How can a small protein hold on to a surface where greasy side chains lie among charged ones? Covering the greasy groups releases water, but burying a charge without a partner is costly. The surface here, made of helices, strands and loops, belongs to a putative archaeal metalloprotease, and the binder is a nanobody. Nothing was measured in a lab: every structure and every effect comes from a computer prediction.

Target sequence: MAGTQAKETGGEEGTLKITREAADFILTAAKNTYPAEFAGLLRKNAKGEVAEILVIPQTVYGEDFSSINFYNVPYTSRHSGSVHSHPTRNARPSRADLEFFRVTGKEHVISGYPYTPDAMRAYDSMGKPLLIKIV

Starting nanobody: QVQLQESGGGLVQPGGSLRLSCAASGSTSNIIFMGWYRQVPGKERELVATILNNDYPNFADSARGRFTISRGNAKNTVYLQMNNLKPEDTAVYYCWSLSLRRGIEDTWGQGTQVTVSS

Predicted complex (target, then binder):
């Protein structure tokens, strides 16, 4: 890591960096879940890039999300934000999406139909747009 | 649809304790978060505490260390235990849930008044 990343919550101010692998996972998960919405929690690697997605199960009840034990992970470092998909081309957050952002972290991704990199949008916890950079 | 029923609000002295309850009914199997917000008249609703489906709690700074959030025996009930209450905790407290079914949807209760009177 060259230089200092102190104070910034997503690397560069106003930019969410995401690895190619994590972006591809999001797009694939959104396509495979369509027309339902997929949702997950974001984790950053040591470089401050979103690199892991913890998928929130959308099963009626087959796999209980409670089987994933977050108890031993520090609250402040466990996840940096959220991701979910929209079944429409509109990747703007709804009011309920903003509440989801509020409880899941500081940086968020919405993947809009047709689930291409160009259709992904990033936001802060208040719904203000962030630049998104696939690295 | 999810319906939320709050109870447990009331009048309490500074330094006292109060426990709020919220029972969820309806389509509860898709709930991913439950929690509590509060609102003072003329101000925006603010987060107090949430609990994820796997019992992972999160707290606003104003609540951390004084409040706890837990699930009841029925799993569709959450409690907010509020200790060492201060006059600034006076507000309407709303139960809130967030569900993921076909999309992200939230539900709010009607609110319960908490008054901390010196």
């Amino acid at each position: 890591m060259a230089g200092t990343q102190a104070k910034e919550t997503g690397g560069e101010e106003g930019t969410l960096k995401i690895t190619r692998e994590a972006a591809d996972f999001i797009l694939t998960a959104a396509k495979n879940t369509y027309p339902a919405e997929f949702a997950g929690l974001l984790r950053k690697n040591a470089k401050g890039e979103v690199a892991e997605i913890l998928v929130i199960p959308q099963t009626v009840y087959g796999e209980d999300f409670s089987s994933i034990n977050f108890y031993n992970v520090p609250y402040t470092s466990r996840h940096s934000g959220s991701v979910h998909s929209h079944p429409t081309r509109n990747a703007r957050p709804s009011r309920a999406d903003l509440e989801f952002f509020r409880v899941t972290g500081k940086e968020h991704v919405i993947s809009g139909y047709p689930y291409t990199p160009d259709a992904m949008r990033a936001y802060d916890s208040m719904g203000k747009p962030l630049l998104i950079k696939i690295v | 649809q999810v319906q939320l029923q709050e109870s447990g609000g009331g009048l309490v002295q500074p330094g006292g304790s109060l426990r709020l309850s919220c029972a969820a009914s309806g389509s509860t199997s898709n709930i991913i978060f439950m929690g509590w917000y509060r609102q003072v008249p003329g101000k925006e609703r603010e987060l107090v505490a949430t609990i994820l489906n796997n019992d992972y709690p999160n707290f606003a700074d104003s609540a951390r260390g004084r409040f706890t959030i837990s699930r009841g025996n029925a799993k569709n009930t959450v409690y907010l235990q509020m200790n060492n209450l201060k006059p600034e905790d006076t507000a309407v407290y709303y139960c809130w849930s967030l569900s993921l079914r076909r999309g992200i949807e939230d539900t709010w209760g009607q609110g319960t008044q908490v008054t901390v009177s010196s």

Residues are numbered sequentially along each chain, not by an antibody scheme. Every swap is in the nanobody's binding loops, CDR1 to CDR3, and each mutant is compared with the parent, the best design so far. The starting nanobody has no reliably modelled position on the target.

## Mutant 1

Q: What does Leu100Val/Ile104His do in CDR3?

A: It is predicted to bind worse. One side chain shrinks and the other becomes more polar, but neither design docks convincingly, so contacts cannot explain the loss or assign it to either swap.

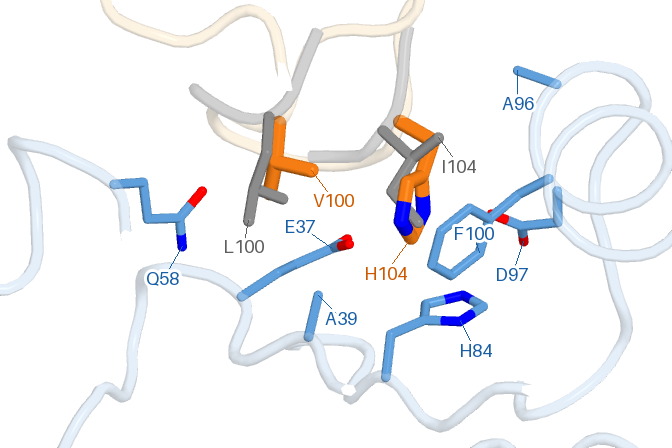
Leu100Val/Ile104His near target Glu37, Ala39, His84 and Phe100, with old side chains gray, new ones orange and target residues blue. In every panel, a dashed line is a polar contact in that particular model; the discussion ignores those that don't recur across predictions.

## Mutant 2

Q: Does Arg102Asn, removing a positive charge from CDR3, matter?

A: Predicted binding is about the same. The placement stays uncertain, which reveals little about the charge's role.

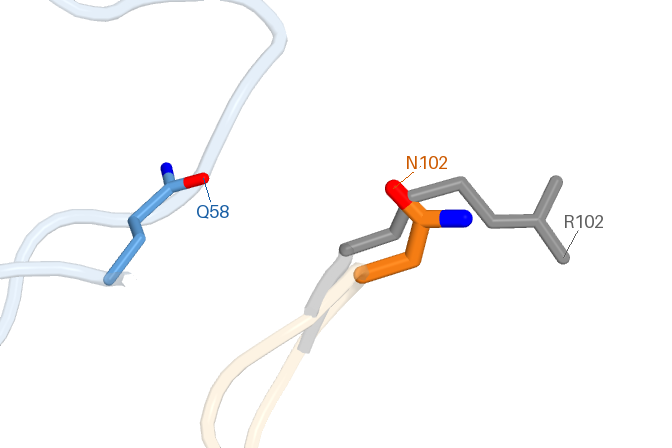
Arg102Asn near target Gln58.

## Mutant 3

Q: What about Gly103Asn, next door?

A: No real change is predicted. Replacing glycine restricts the backbone, but no dependable binding mode emerges.

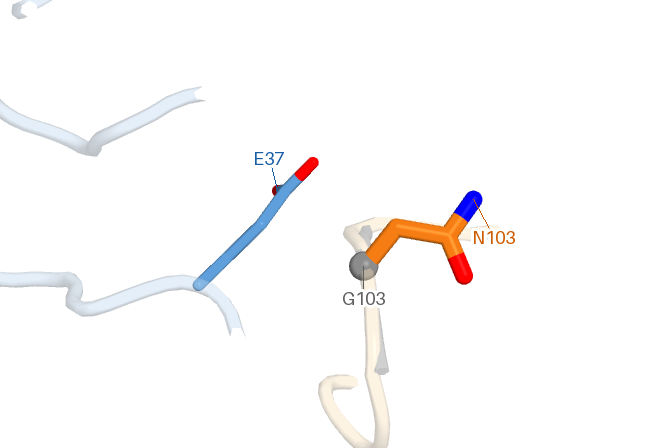
Gly103Asn near target Glu37.

## Mutant 4

Q: How does Asn54Leu fare in CDR2?

A: The prediction is essentially unchanged. Trading an amide for a similarly sized hydrocarbon leaves the nanobody unplaced, and the starting design remains the parent.

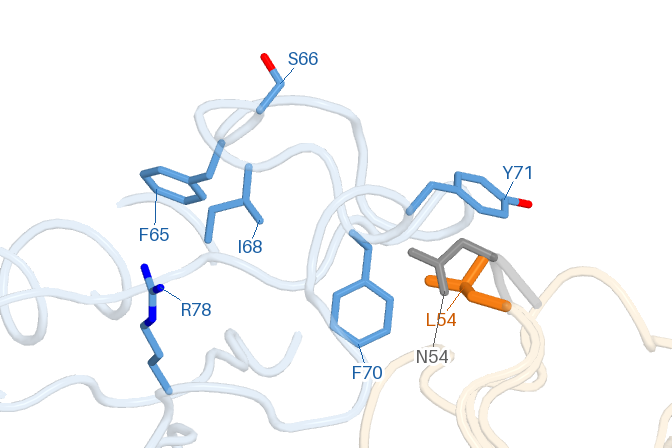
Asn54Leu near target Phe65, Ile68, Phe70 and Tyr71.

## Mutant 5

Q: What comes of Asn58Leu/Ile104Leu, in CDR2 and CDR3?

A: This is a predicted gain, and it becomes the parent. A defined interface appears: binder Leu58 lies against target His79, while binder Leu104 nestles among target His84, Ala96, Asp97 and Phe100. Leucine plausibly suits these ring faces and small nonpolar surfaces, though the two swaps cannot be credited separately.

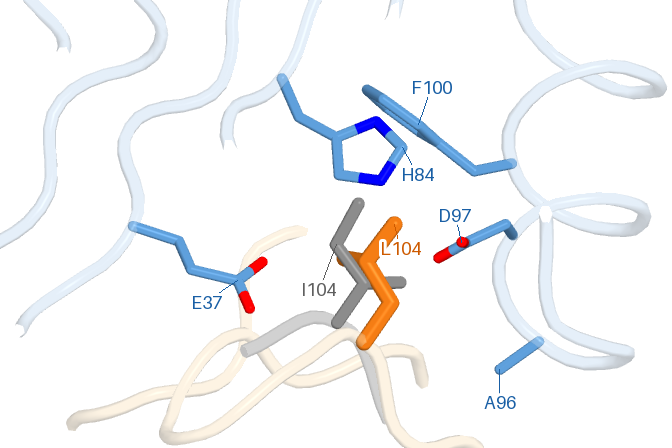
Ile104Leu near target His84, Ala96, Asp97 and Phe100.

## Mutant 6

Q: What happens with Phe33Ile in CDR1?

A: The mutant is expected to be a stronger binder and is carried forward. The old ring touched target Phe100, Val103 and Thr104, whereas isoleucine keeps only Phe100. Elsewhere, binder Thr50 now meets target Val103, binder Asn54 meets target Phe70, and binder Tyr56 meets target Leu41. The smaller side chain may let CDR2 settle closer.

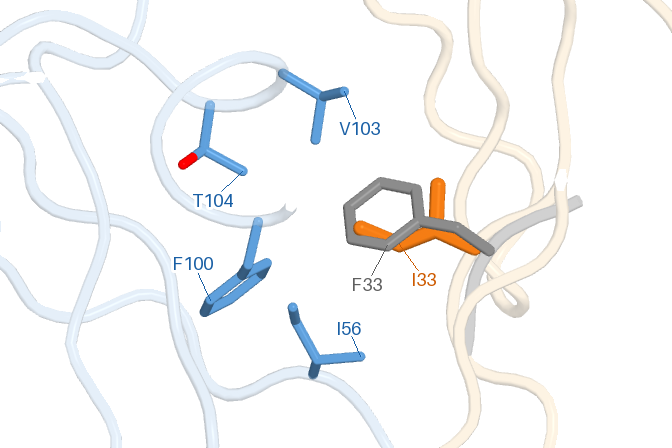
Phe33Ile near target Phe100, Val103 and Thr104.

## Mutant 7

Q: How does Ser29His/Leu104Asn, in CDR1 and CDR3, compare?

A: The predicted loss is large. Binder residue 29 only grazes target Gln58, before and after. Binder Asn104 hydrogen-bonds to target Asp97 through both side chain and backbone, but gives up leucine's contact with target His84. Binder Ile32 and Tyr56 pick up target Phe100 and Ser77, respectively. The new bonds may not repay the lost nonpolar packing, although His29 could share the blame.

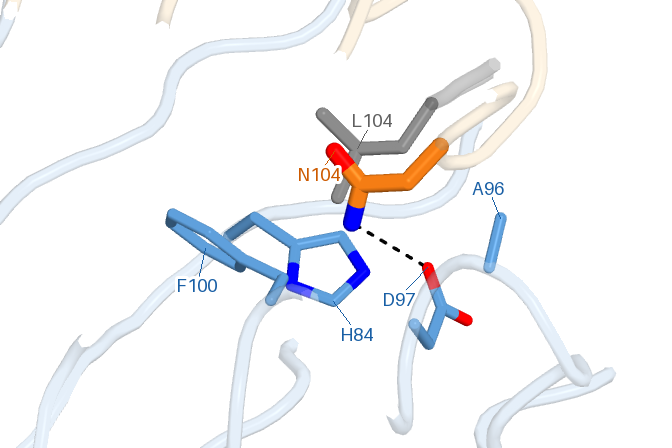
Leu104Asn near target His84, Ala96, Asp97 and Phe100.

## Mutant 8

Q: What does Phe59Tyr, adding a hydroxyl in CDR2, do?

A: It is predicted to bind worse. Phenylalanine rested against target Tyr75, but tyrosine finds no lasting partner. Binder Leu52, Asn54 and Tyr56 also lose target Ile56, Pro57 and Leu41, respectively, suggesting that the disturbance spreads along the loop.

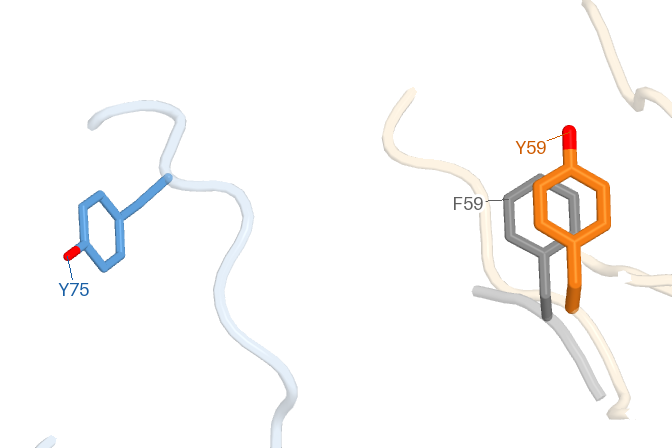
Phe59Tyr near target Tyr75.

## Mutant 9

Q: What follows from Gly103Ser in CDR3?

A: Predicted binding holds roughly level, so the parent stays. Glycine's backbone hydrogen bond to target Glu37 gives way to a glancing touch, and binder Asn54 leaves target Pro57. Neither contact seems decisive here.

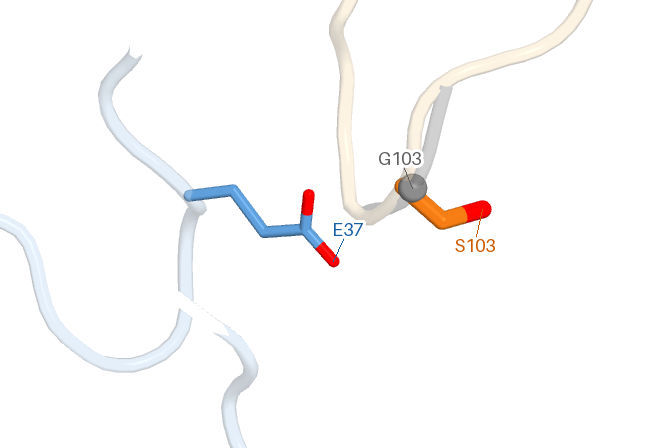
Gly103Ser near target Glu37.

## Mutant 10

Q: And Leu104Ser, in the same loop?

A: A weaker binder is expected. Serine stays beside target Ala96 and hydrogen-bonds to target Asp97, but cannot reach His84 or Phe100 as leucine did. Binder Ile32 and Leu98 gain target Phe100 and Ala96, respectively, apparently without making up the difference. This lone swap suggests that covering the rings matters more than bonding to Asp97.

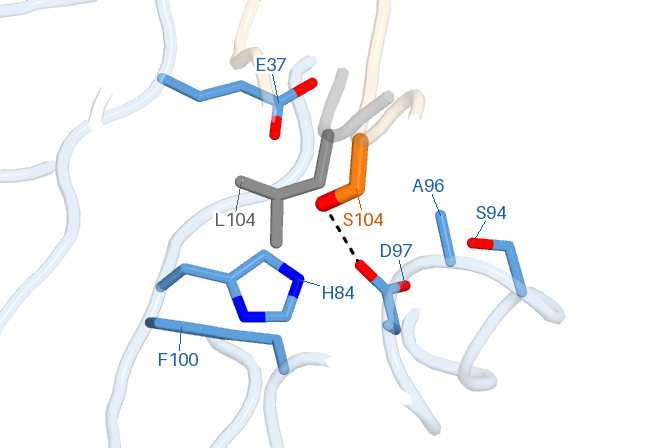
Leu104Ser near target His84, Ala96, Asp97 and Phe100.

## Mutant 11

Q: What does Phe59Trp, a larger ring in CDR2, bring?

A: It brings a predicted gain and becomes the parent. Tryptophan leaves target Tyr75 and merely brushes target Val103, while neighboring binder Leu58 gains target Leu41. Since tyrosine also lost Tyr75 and fared worse, direct contacts explain little. The effect may lie in how each ring positions the loop.

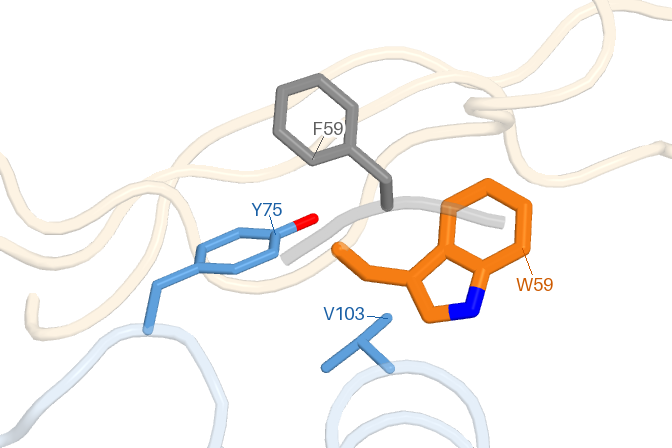
Phe59Trp near target Tyr75 and Val103.

## Mutant 12

Q: How does Leu98Thr fare in CDR3?

A: It is predicted to bind far worse. Leucine leaned on target Phe100, and with threonine the nanobody no longer has a reliable placement. A shorter, more polar side chain probably covers that ring poorly, and may also reshape the loop.

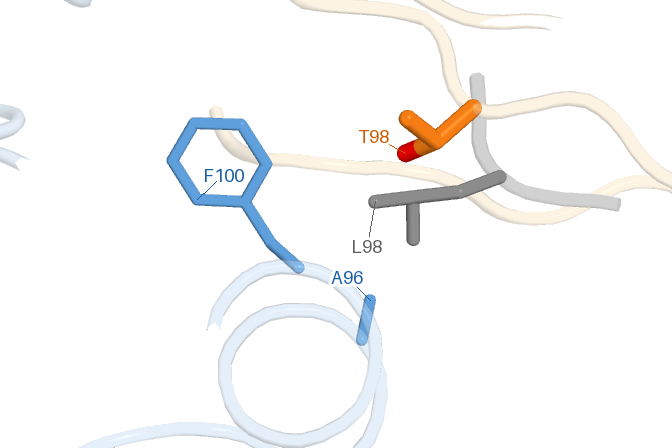
Leu98Thr near target Ala96 and Phe100.

## Mutant 13

Q: What is the effect of Leu58Pro in CDR2?

A: The result is a predicted loss. Leucine bridged target Leu41 and His79, while proline keeps no consistent contact. Binder Asn53 also loses its hydrogen bond to the backbone of target Pro57. Proline's short reach and constrained backbone could both contribute.

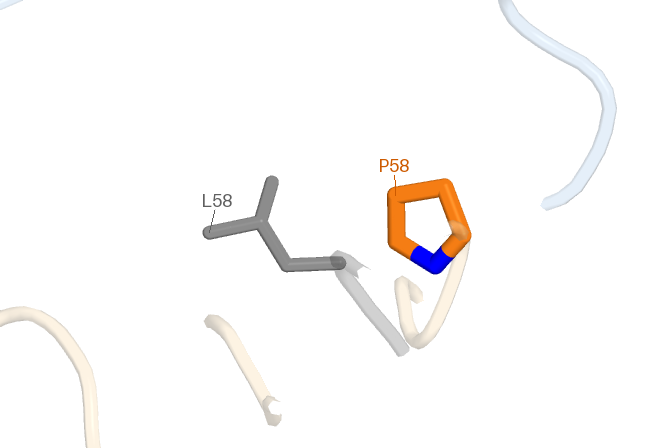
Leu58Pro, with the old binder laid onto the new pose and no target residue near enough to draw.

## Mutant 14

Q: What does Asn54Ile do in CDR2?

A: It is predicted to bind better and is kept. In this parent, asparagine touched only target Pro57; isoleucine adds target Phe70, and hydrocarbon plausibly suits both rings better than an amide does. Leucine changed little here earlier, but that parent lacked a defined interface, so the difference could reflect either background or side-chain shape.

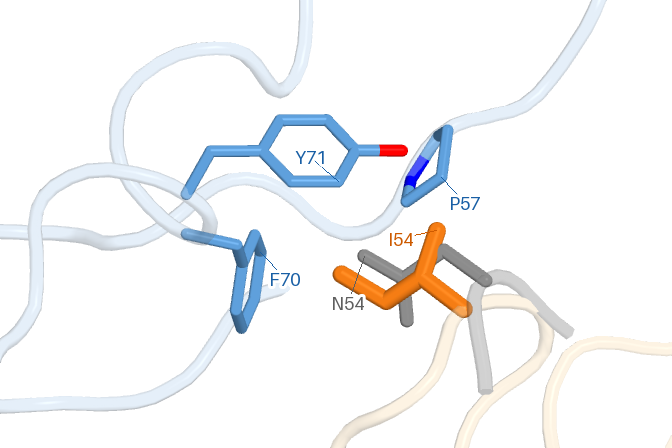
Asn54Ile near target Pro57, Phe70 and Tyr71.

## Mutant 15

Q: What happens when Leu52Val shortens a CDR2 side chain by one carbon?

A: A much weaker binder is expected. Leucine spanned target Ile56 and Phe70, but valine reaches only Ile56, and the nanobody shifts. Binder Ile54 and Tyr56 lose target Phe70 too, despite new contacts from binder Arg71 to that ring, binder Ile54 to target Leu54, and binder Leu104 to target Ala96. Leucine's length seems to hold this cluster together.

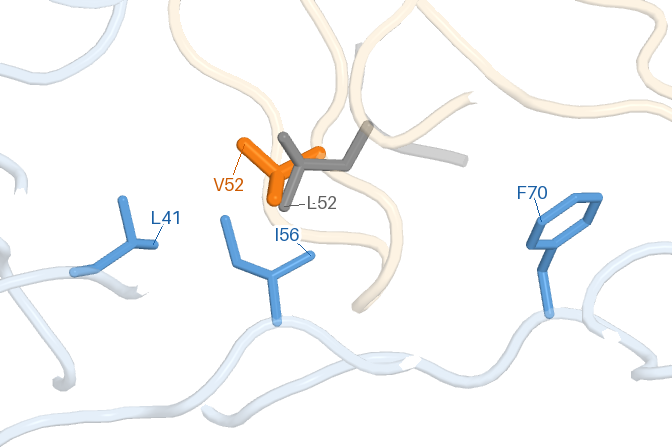
Leu52Val near target Leu41, Ile56 and Phe70.

## What the target favors

Mutant 14 is the best overall. It carries Phe33Ile/Asn54Ile/Asn58Leu/Phe59Trp/Ile104Leu, has a confidently modelled interface, and is predicted to bind far better than the start.

Final nanobody: QVQLQESGGGLVQPGGSLRLSCAASGSTSNIIIMGWYRQVPGKERELVATILNIDYPLWADSARGRFTISRGNAKNTVYLQMNNLKPEDTAVYYCWSLSLRRGLEDTWGQGTQVTVSS

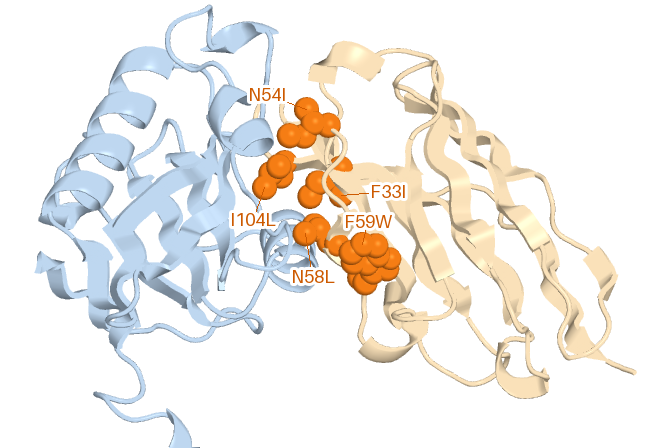
The final complex, with the target pale blue, the binder pale orange and side chains that differ from the start as orange spheres.

The predictions favor well-fitted nonpolar side chains on two patches. Around target Phe100, they favor leucines at binder positions 98 and 104 and isoleucine over phenylalanine at 33. Around target Leu41, Ile56, Pro57, Phe70 and His79, they favor binder Leu52, Ile54 and Leu58, joined by Tyr56. Tryptophan is preferred at binder position 59, for unclear reasons.

Polar links complete the model, though no swap tested them directly: binder Tyr37 to target Glu99, binder Asn53 to the target Pro57 backbone, binder Tyr56 to target His79, and a salt bridge from binder Asp106 to target Arg95.

The predictions disfavor shortening binder Leu52, proline at 58, tyrosine at 59, and small polar residues at 98 or 104, even where the swap buys a hydrogen bond.